Engineer: An arginine, lying beside a patch of aromatic rings, marks this site on the ribosomal processing cysteine protease Prp from an Oscillospiraceae bacterium.

The target sequence is MIRVYAWRQADRCRLFVLGHANSGAERDIVCAGVSALTGALVFQAVQSEYCRHTRYRMAPGEIFLSCRGLGDGFETVISGLTAIARQYPAHLQIENAS

The starting nanobody is EVQLVESGGGLVQPGGSLRLSCVGSGRTFSDYDMGWYRQAPGQEPEFLARIDIDGVIIYADSVKGRFTISRDLAKSTVYLQMDYLKPEDTAVYYCNAASAREEEAAWGQGTQVTVSS

Structure prediction before any mutation:
Amino acid sequence: MIRVYAWRQADRCRLFVLGHANSGAERDIVCAGVSALTGALVFQAVQSEYCRHTRYRMAPGEIFLSCRGLGDGFETVISGLTAIARQYPAHLQIENAS
Amino acid sequence: EVQLVESGGGLVQPGGSLRLSCVGSGRTFSDYDMGWYRQAPGQEPEFLARIDIDGVIIYADSVKGRFTISRDLAKSTVYLQMDYLKPEDTAVYYCNAASAREEEAAWGQGTQVTVSS
């Protein structure tokens, strides 16, 4: 099970992604989709001139990002992850953060 | 590299409370994101709570409202206050410390929590 914790206040965003997709036929598709979406967000946070105070960690089974200034890119990635979770609920869950 | 030691586990009745401590040494705690996890026998590790270097806190939905993470930077200690404990909370509880400077997170050895009447 992959679990996604997302948090936003004003221009500051945090993303925390833990775990691995469950075994099964869709495991590789879910892992690829999550990796692509989270990787794109981290890459944007590192490369964008509008992003500030970027911190991230990418390791097996763990992705963390904290950033100011990501804009609508953050919401786009969360929407993509939500769509995957709706189609593959046995592999991915989006959890509220507070 | 930071070294972590958990304590405060034990046997408690359902509805009871415990406070876990995780004491660090070696490096300043202020440079680490700190987290609590648990693992019951035959289960995958479960994330519980995280406090990042800016003090921003995330809880897993399974413990939100019952568990509280906090830290005391002067004592290099992170805490997990656990209230309204249930038999399902029975597990070994681990803290960890992660930073962008280290490829591997540091983990404690764990402390057993048992909730049973």

How do they meet?

Analyst: Every pose and binding outcome here is computed, and none is measured. Numbering each chain sequentially, that arginine is the target's Arg14. It and its neighbors Arg12 and Arg55 form salt bridges with the binder's aspartates, while the target's Tyr5, Trp7, Phe16 and Phe64 offer surfaces for packing.

Engineer: The first candidate swaps the binder's aspartate 33 to leucine in CDR1, valine 56 to serine in CDR2 and serine 99 to glycine in CDR3. What happens?

Analyst: Predicted binding is weaker. No reliable pose emerges, perhaps because Asp33's salt bridge to target Arg55 and Val56's packing against target Trp7 and Arg14 are sacrificed together.

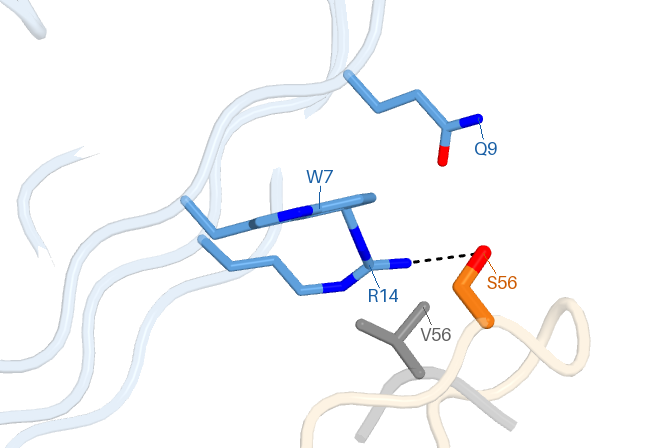
Valine 56 to serine near target Trp7 and Arg14, with the old side chain gray, the new orange and target residues blue. The close-ups each come from a single predicted structure, whose polar contacts are dashed; a bond that most other predictions lack is treated as absent in the text.

Engineer: What about alanine 100 to tyrosine and glutamate 103 to methionine, both in CDR3?

Analyst: The predicted effect is negative. Ala100 only grazes target Tyr56, and Glu103 has a backbone hydrogen bond with target Arg57. The variant's placement is uncertain, so neither swap can be singled out.

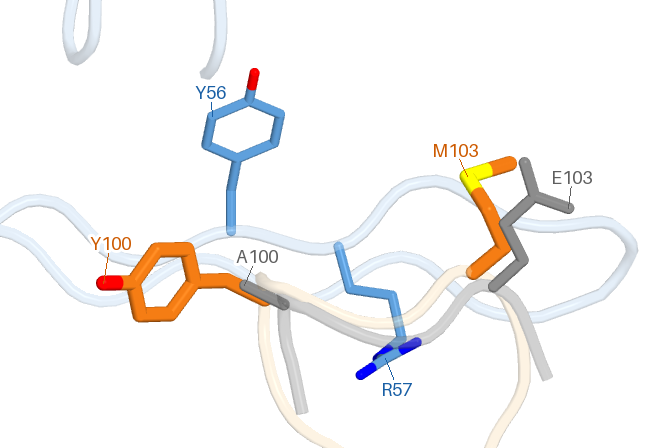
Alanine 100 to tyrosine and glutamate 103 to methionine near target Tyr56 and Arg57.

Engineer: And aspartate 54 to tyrosine, isoleucine 58 to methionine and glutamate 104 to alanine?

Analyst: Weaker binding is predicted, without a dependable pose. In CDR2, Asp54 pairs with target Arg12 and Arg14, and Ile58 rests on target Tyr5 and Ala97. Removing acids, including CDR3's peripheral Glu104, may suit this basic surface poorly.

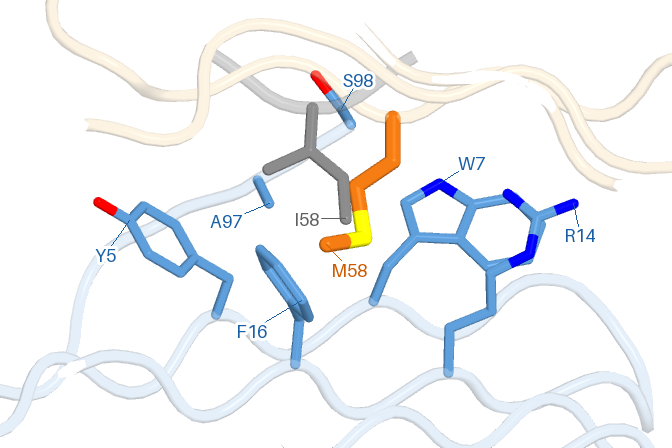
Isoleucine 58 to methionine near target Tyr5 and Ala97.

Engineer: Suppose CDR3 takes glutamate 103 to tryptophan and alanine 105 to glutamate?

Analyst: That has a negative predicted effect. Both original residues lie by target Arg57, Ala105 only marginally. An acid is added as another is removed, yet the binder finds no convincing position.

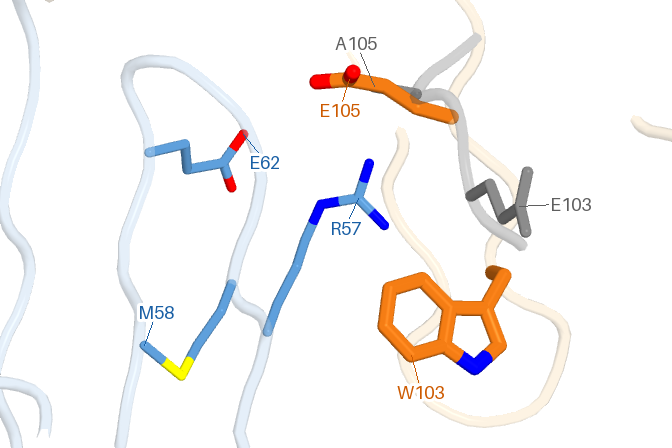
Glutamate 103 to tryptophan and alanine 105 to glutamate, overlaid on the earlier pose near target Arg57.

Engineer: How about tyrosine 59 to tryptophan in CDR2 and arginine 101 to serine in CDR3?

Analyst: Predicted binding is much stronger, making this the working design. The contacts don't explain it: either ring merely brushes target Tyr5 and Ser98, and position 101 has no stable partner. Shedding positive charge near an arginine-rich face might help.

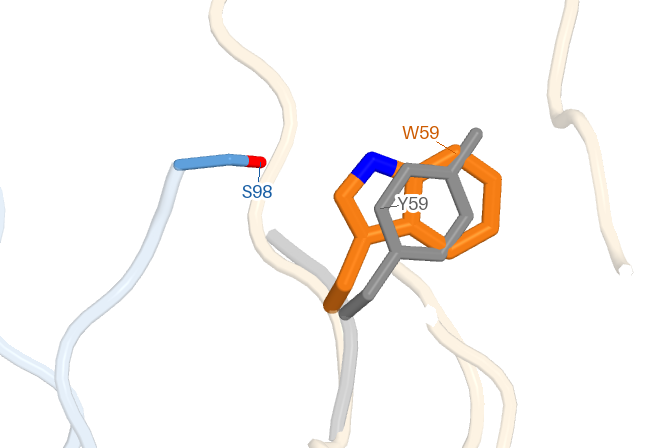
Tyrosine 59 to tryptophan near target Ser98.

Engineer: On that background, what do aspartate 52 to tyrosine, isoleucine 58 to valine and alanine 98 to valine do?

Analyst: Their predicted effect is strongly negative, and the pose becomes unreliable. Tyrosine cannot reproduce Asp52's salt bridges from CDR2 to target Arg14 and Arg55. The valines may also fit poorly where Ile58 meets target Phe16 and CDR3's Ala98 meets target Arg57.

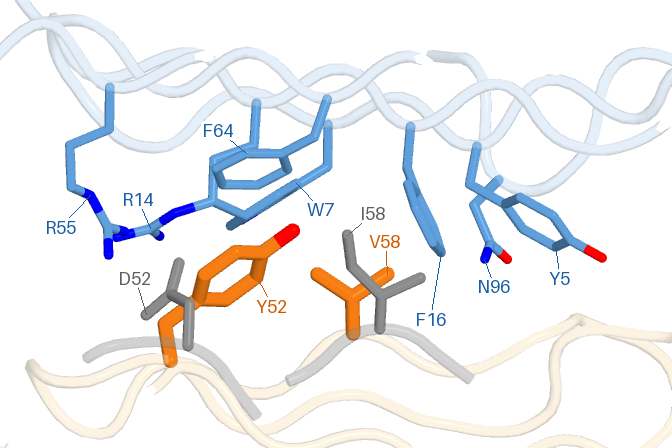
Isoleucine 58 to valine and aspartate 52 to tyrosine near target Arg14, Phe16 and Arg55.

Engineer: What of aspartate 33 to valine with isoleucine 53 to leucine?

Analyst: Binding is predicted to be far weaker, with no trustworthy pose. Both original residues engage target Arg55, Asp33 by charge and CDR2's Ile53 by packing, so that hold is probably disturbed.

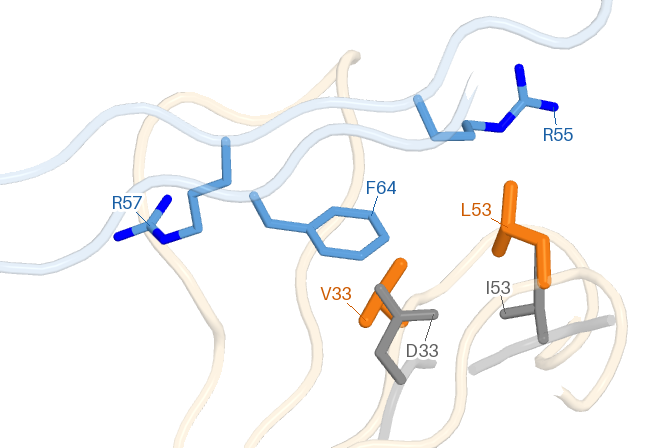
Aspartate 33 to valine and isoleucine 53 to leucine near target Arg55.

Engineer: Then aspartate 52 to glutamate, isoleucine 53 to threonine and isoleucine 58 to leucine?

Analyst: The predicted effect is large and negative. Glu52 preserves the salt bridges, but Thr53 hardly reaches target Arg55, Leu58 leaves target Tyr5, and the binder's Asp61 loses a backbone hydrogen bond with target Glu95. Shape seems to matter alongside charge.

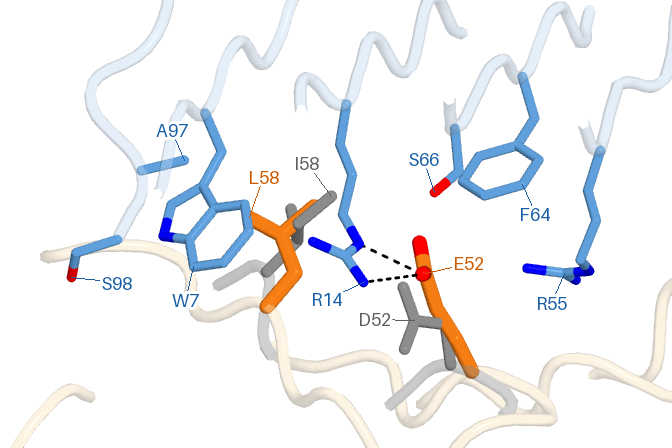
Isoleucine 58 to leucine and aspartate 52 to glutamate near target Arg14, Arg55 and Ala97.

Engineer: And arginine 50 to threonine in CDR2, with aspartate 52 to glutamate?

Analyst: Much weaker binding is predicted. Arg50 lies against target Phe16 and Phe64, whereas the shorter threonine reaches only Phe16. Glu52 keeps its salt bridges, but the pose shifts, pulling Val56 off target Arg14 and Ile58 off target Tyr5.

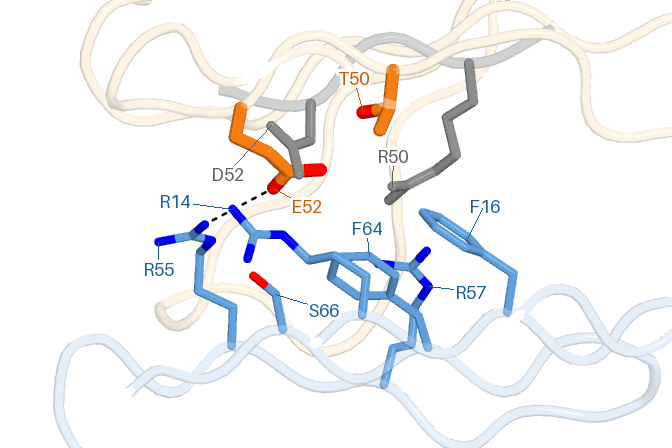
Aspartate 52 to glutamate and arginine 50 to threonine near target Arg14, Phe16 and Phe64.

Engineer: How do aspartate 54 to asparagine, valine 56 to tyrosine and serine 99 to alanine fare?

Analyst: Predicted binding is far weaker, and no clear pose forms. Asparagine lacks the charge for Asp54's bridge to target Arg14, and tyrosine may crowd Val56's place beside target Trp7. Ser99 has little contact to lose.

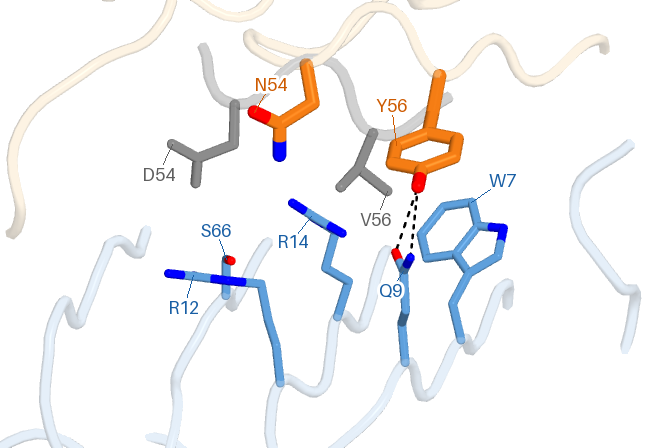
Valine 56 to tyrosine and aspartate 54 to asparagine near target Trp7 and Arg14.

Engineer: What about aspartate 33 to glutamate, arginine 50 to glutamate and isoleucine 53 to leucine?

Analyst: The predicted effect is sharply negative. The originals contact target Arg55, Phe16 and Phe64, while the variant has no settled pose. Extra negative charge is apparently not enough.

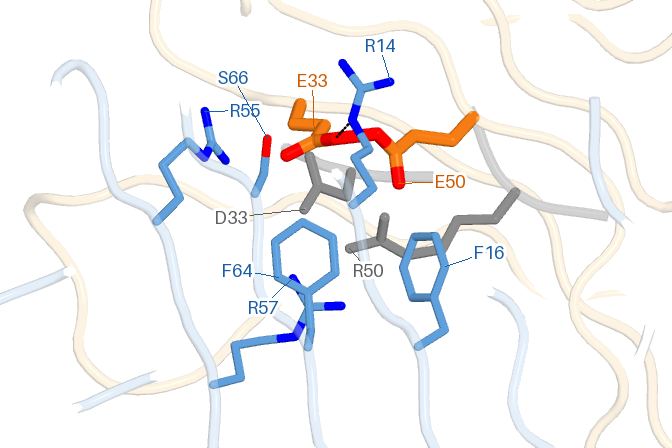
Aspartate 33 to glutamate and arginine 50 to glutamate near target Arg14, Arg55 and Phe64.

Engineer: And within CDR2, arginine 50 to aspartate, isoleucine 57 to threonine and tryptophan 59 to phenylalanine?

Analyst: Here the predicted effect is strongly positive, and this becomes the working design. Asp50 retains the packing on target Phe16 and Phe64 while adding a salt bridge and a backbone hydrogen bond with target Arg14. Phe59 bonds backbone to backbone with target Ser98, and position 57 stays peripheral. The pose shifts: Asp33 trades its bridge to target Arg55 for packing, and Asp54 releases Arg14. Replacing a like charge near Arg14 plausibly helps, though no swap is isolated.

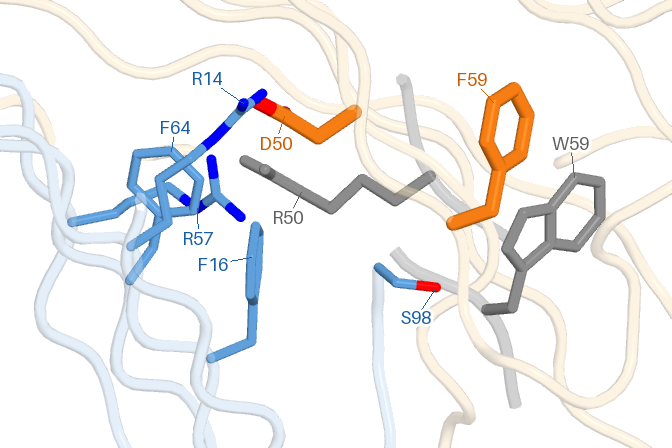
Arginine 50 to aspartate and tryptophan 59 to phenylalanine near target Arg14, Phe16 and Ser98.

Engineer: From there, what about aspartate 50 to arginine with serine 101 to glutamate?

Analyst: Predicted binding becomes much weaker. Arg50 finds a salt bridge with target Glu62, but Asp50's bonds to target Arg14 vanish and the pose moves. Glu101 loses serine's faint contact with target Tyr56.

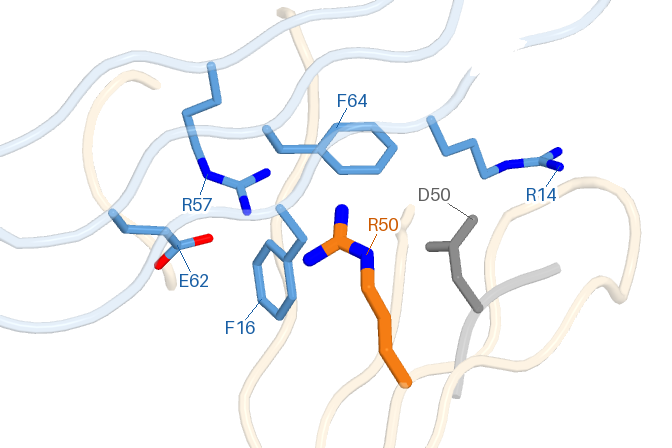
Aspartate 50 to arginine near target Arg14 and Glu62.

Engineer: How about isoleucine 58 to phenylalanine and alanine 98 to tyrosine?

Analyst: A large negative effect is predicted. Phe58 extends its packing to target Ala6, and Tyr98 hydrogen bonds to target Glu62. However, Asp50 loses its backbone bond with target Arg14 and its contact with target Phe64, suggesting the added bulk unseats it.

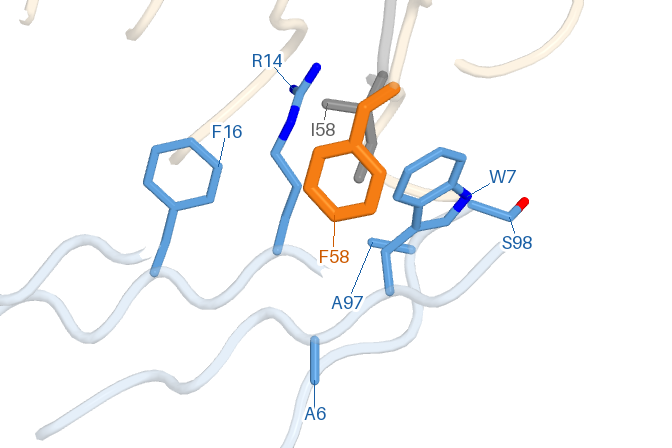
Isoleucine 58 to phenylalanine near target Ala6, Trp7 and Phe16.

Engineer: And aspartate 50 to arginine with valine 56 to isoleucine?

Analyst: Binding comes out far weaker in the prediction. Ile56 packs against target Trp7 and Arg14, but both positions lose their polar bonds to Arg14, and the pose shifts. Two different pairings with this reversal now point toward Asp50's importance.

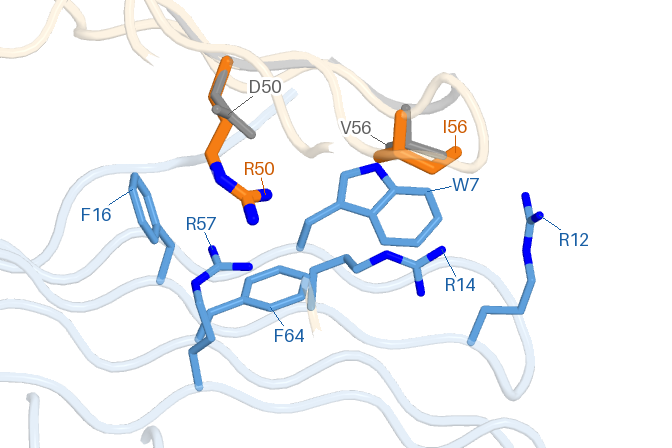
Aspartate 50 to arginine and valine 56 to isoleucine near target Arg14, with the old binder overlaid on the new pose.

Engineer: What comes of aspartate 33 to alanine and aspartate 52 to glutamate?

Analyst: Predicted binding is weaker. Ala33 still touches target Phe64 but gives up target Arg55 and Ser66. Glu52 hydrogen bonds to Ser66 instead of bridging target Arg12 and Arg14, and Asp50's hold loosens. The longer acid may misalign this cluster.

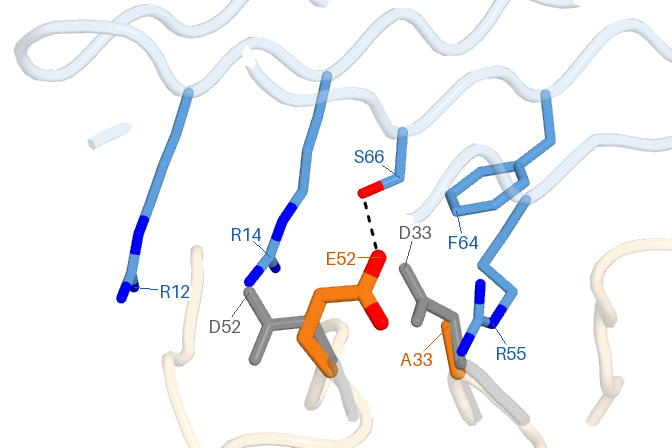
Aspartate 52 to glutamate and aspartate 33 to alanine near target Arg14, Arg55 and Ser66.

Engineer: Consider aspartate 50 to valine, isoleucine 53 to proline and threonine 57 to valine. What follows?

Analyst: The predicted effect is heavily negative. Neither valine makes lasting contact, so position 50's links to target Arg14, Phe16 and Phe64 disappear. Pro53 keeps target Arg55 but loses target His53. Hydrophobicity alone seems insufficient at position 50.

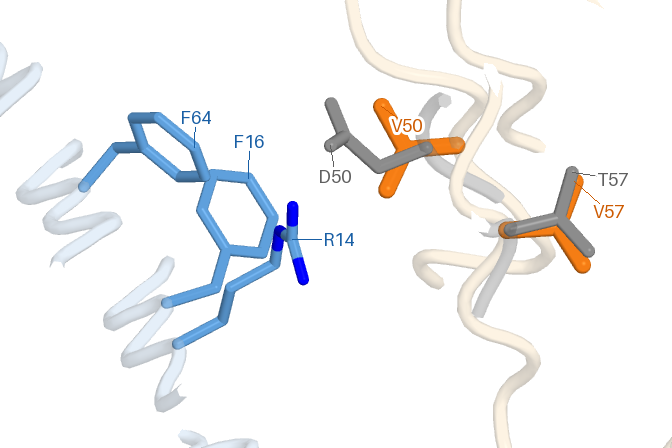
Aspartate 50 to valine and threonine 57 to valine near target Arg14, Phe16 and Phe64.

Engineer: And aspartate 54 to tryptophan, with asparagine 96 to glutamine in CDR3?

Analyst: Far weaker binding is predicted. Trp54 exchanges a salt bridge with target Arg12 for packing on target His53 and Arg68, while Gln96 moves from target Arg57 to Glu62. Asp50 also loses its backbone bond with target Arg14, which the new contacts apparently cannot offset.

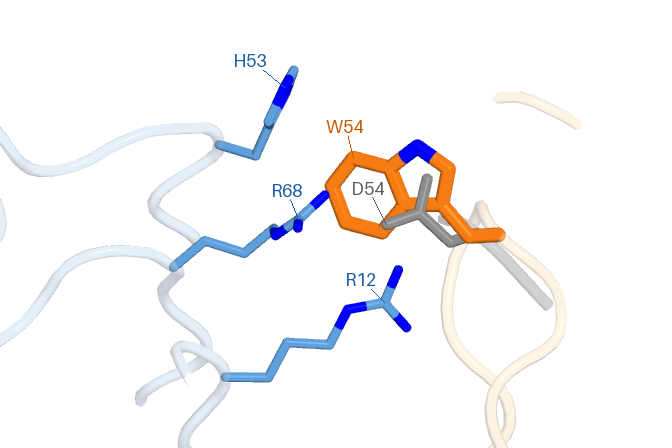
Aspartate 54 to tryptophan near target Arg12, His53 and Arg68.

Engineer: Which design is best overall?

Analyst: The one carrying Asp50, Thr57, Phe59 and Ser101, with a confidently modelled interface and much stronger predicted binding than the start.

Its sequence is EVQLVESGGGLVQPGGSLRLSCVGSGRTFSDYDMGWYRQAPGQEPEFLADIDIDGVTIFADSVKGRFTISRDLAKSTVYLQMDYLKPEDTAVYYCNAASASEEEAAWGQGTQVTVSS

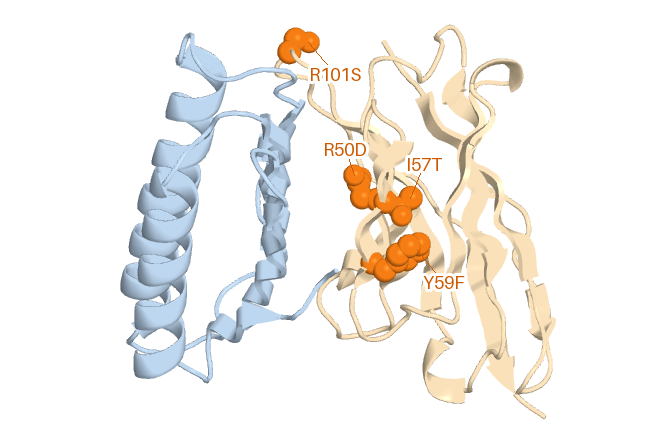
The final complex, with the target pale blue, the binder pale orange and side chains that differ from the start as orange spheres.

Engineer: So what does this target want?

Analyst: The predictions favor short acids at binder positions 50, 52 and 54, facing target Arg14 and Arg12, with Asp31 and Asp33 against target Arg55. They favor nonpolar packing alongside: Phe47 on target Tyr5 and Phe16, Ile53 on target His53 and Arg55, and Ile58 among target Trp7, Arg14 and Phe16. Phe59's backbone secures target Ser98, while a compact Ala98 fits against target Arg55 and Phe64.

They disfavor returning arginine to position 50, lengthening these aspartates to glutamate, and putting large rings at 52, 54, 56, 58 or 98. Every candidate combines swaps, so these individual preferences remain inferences.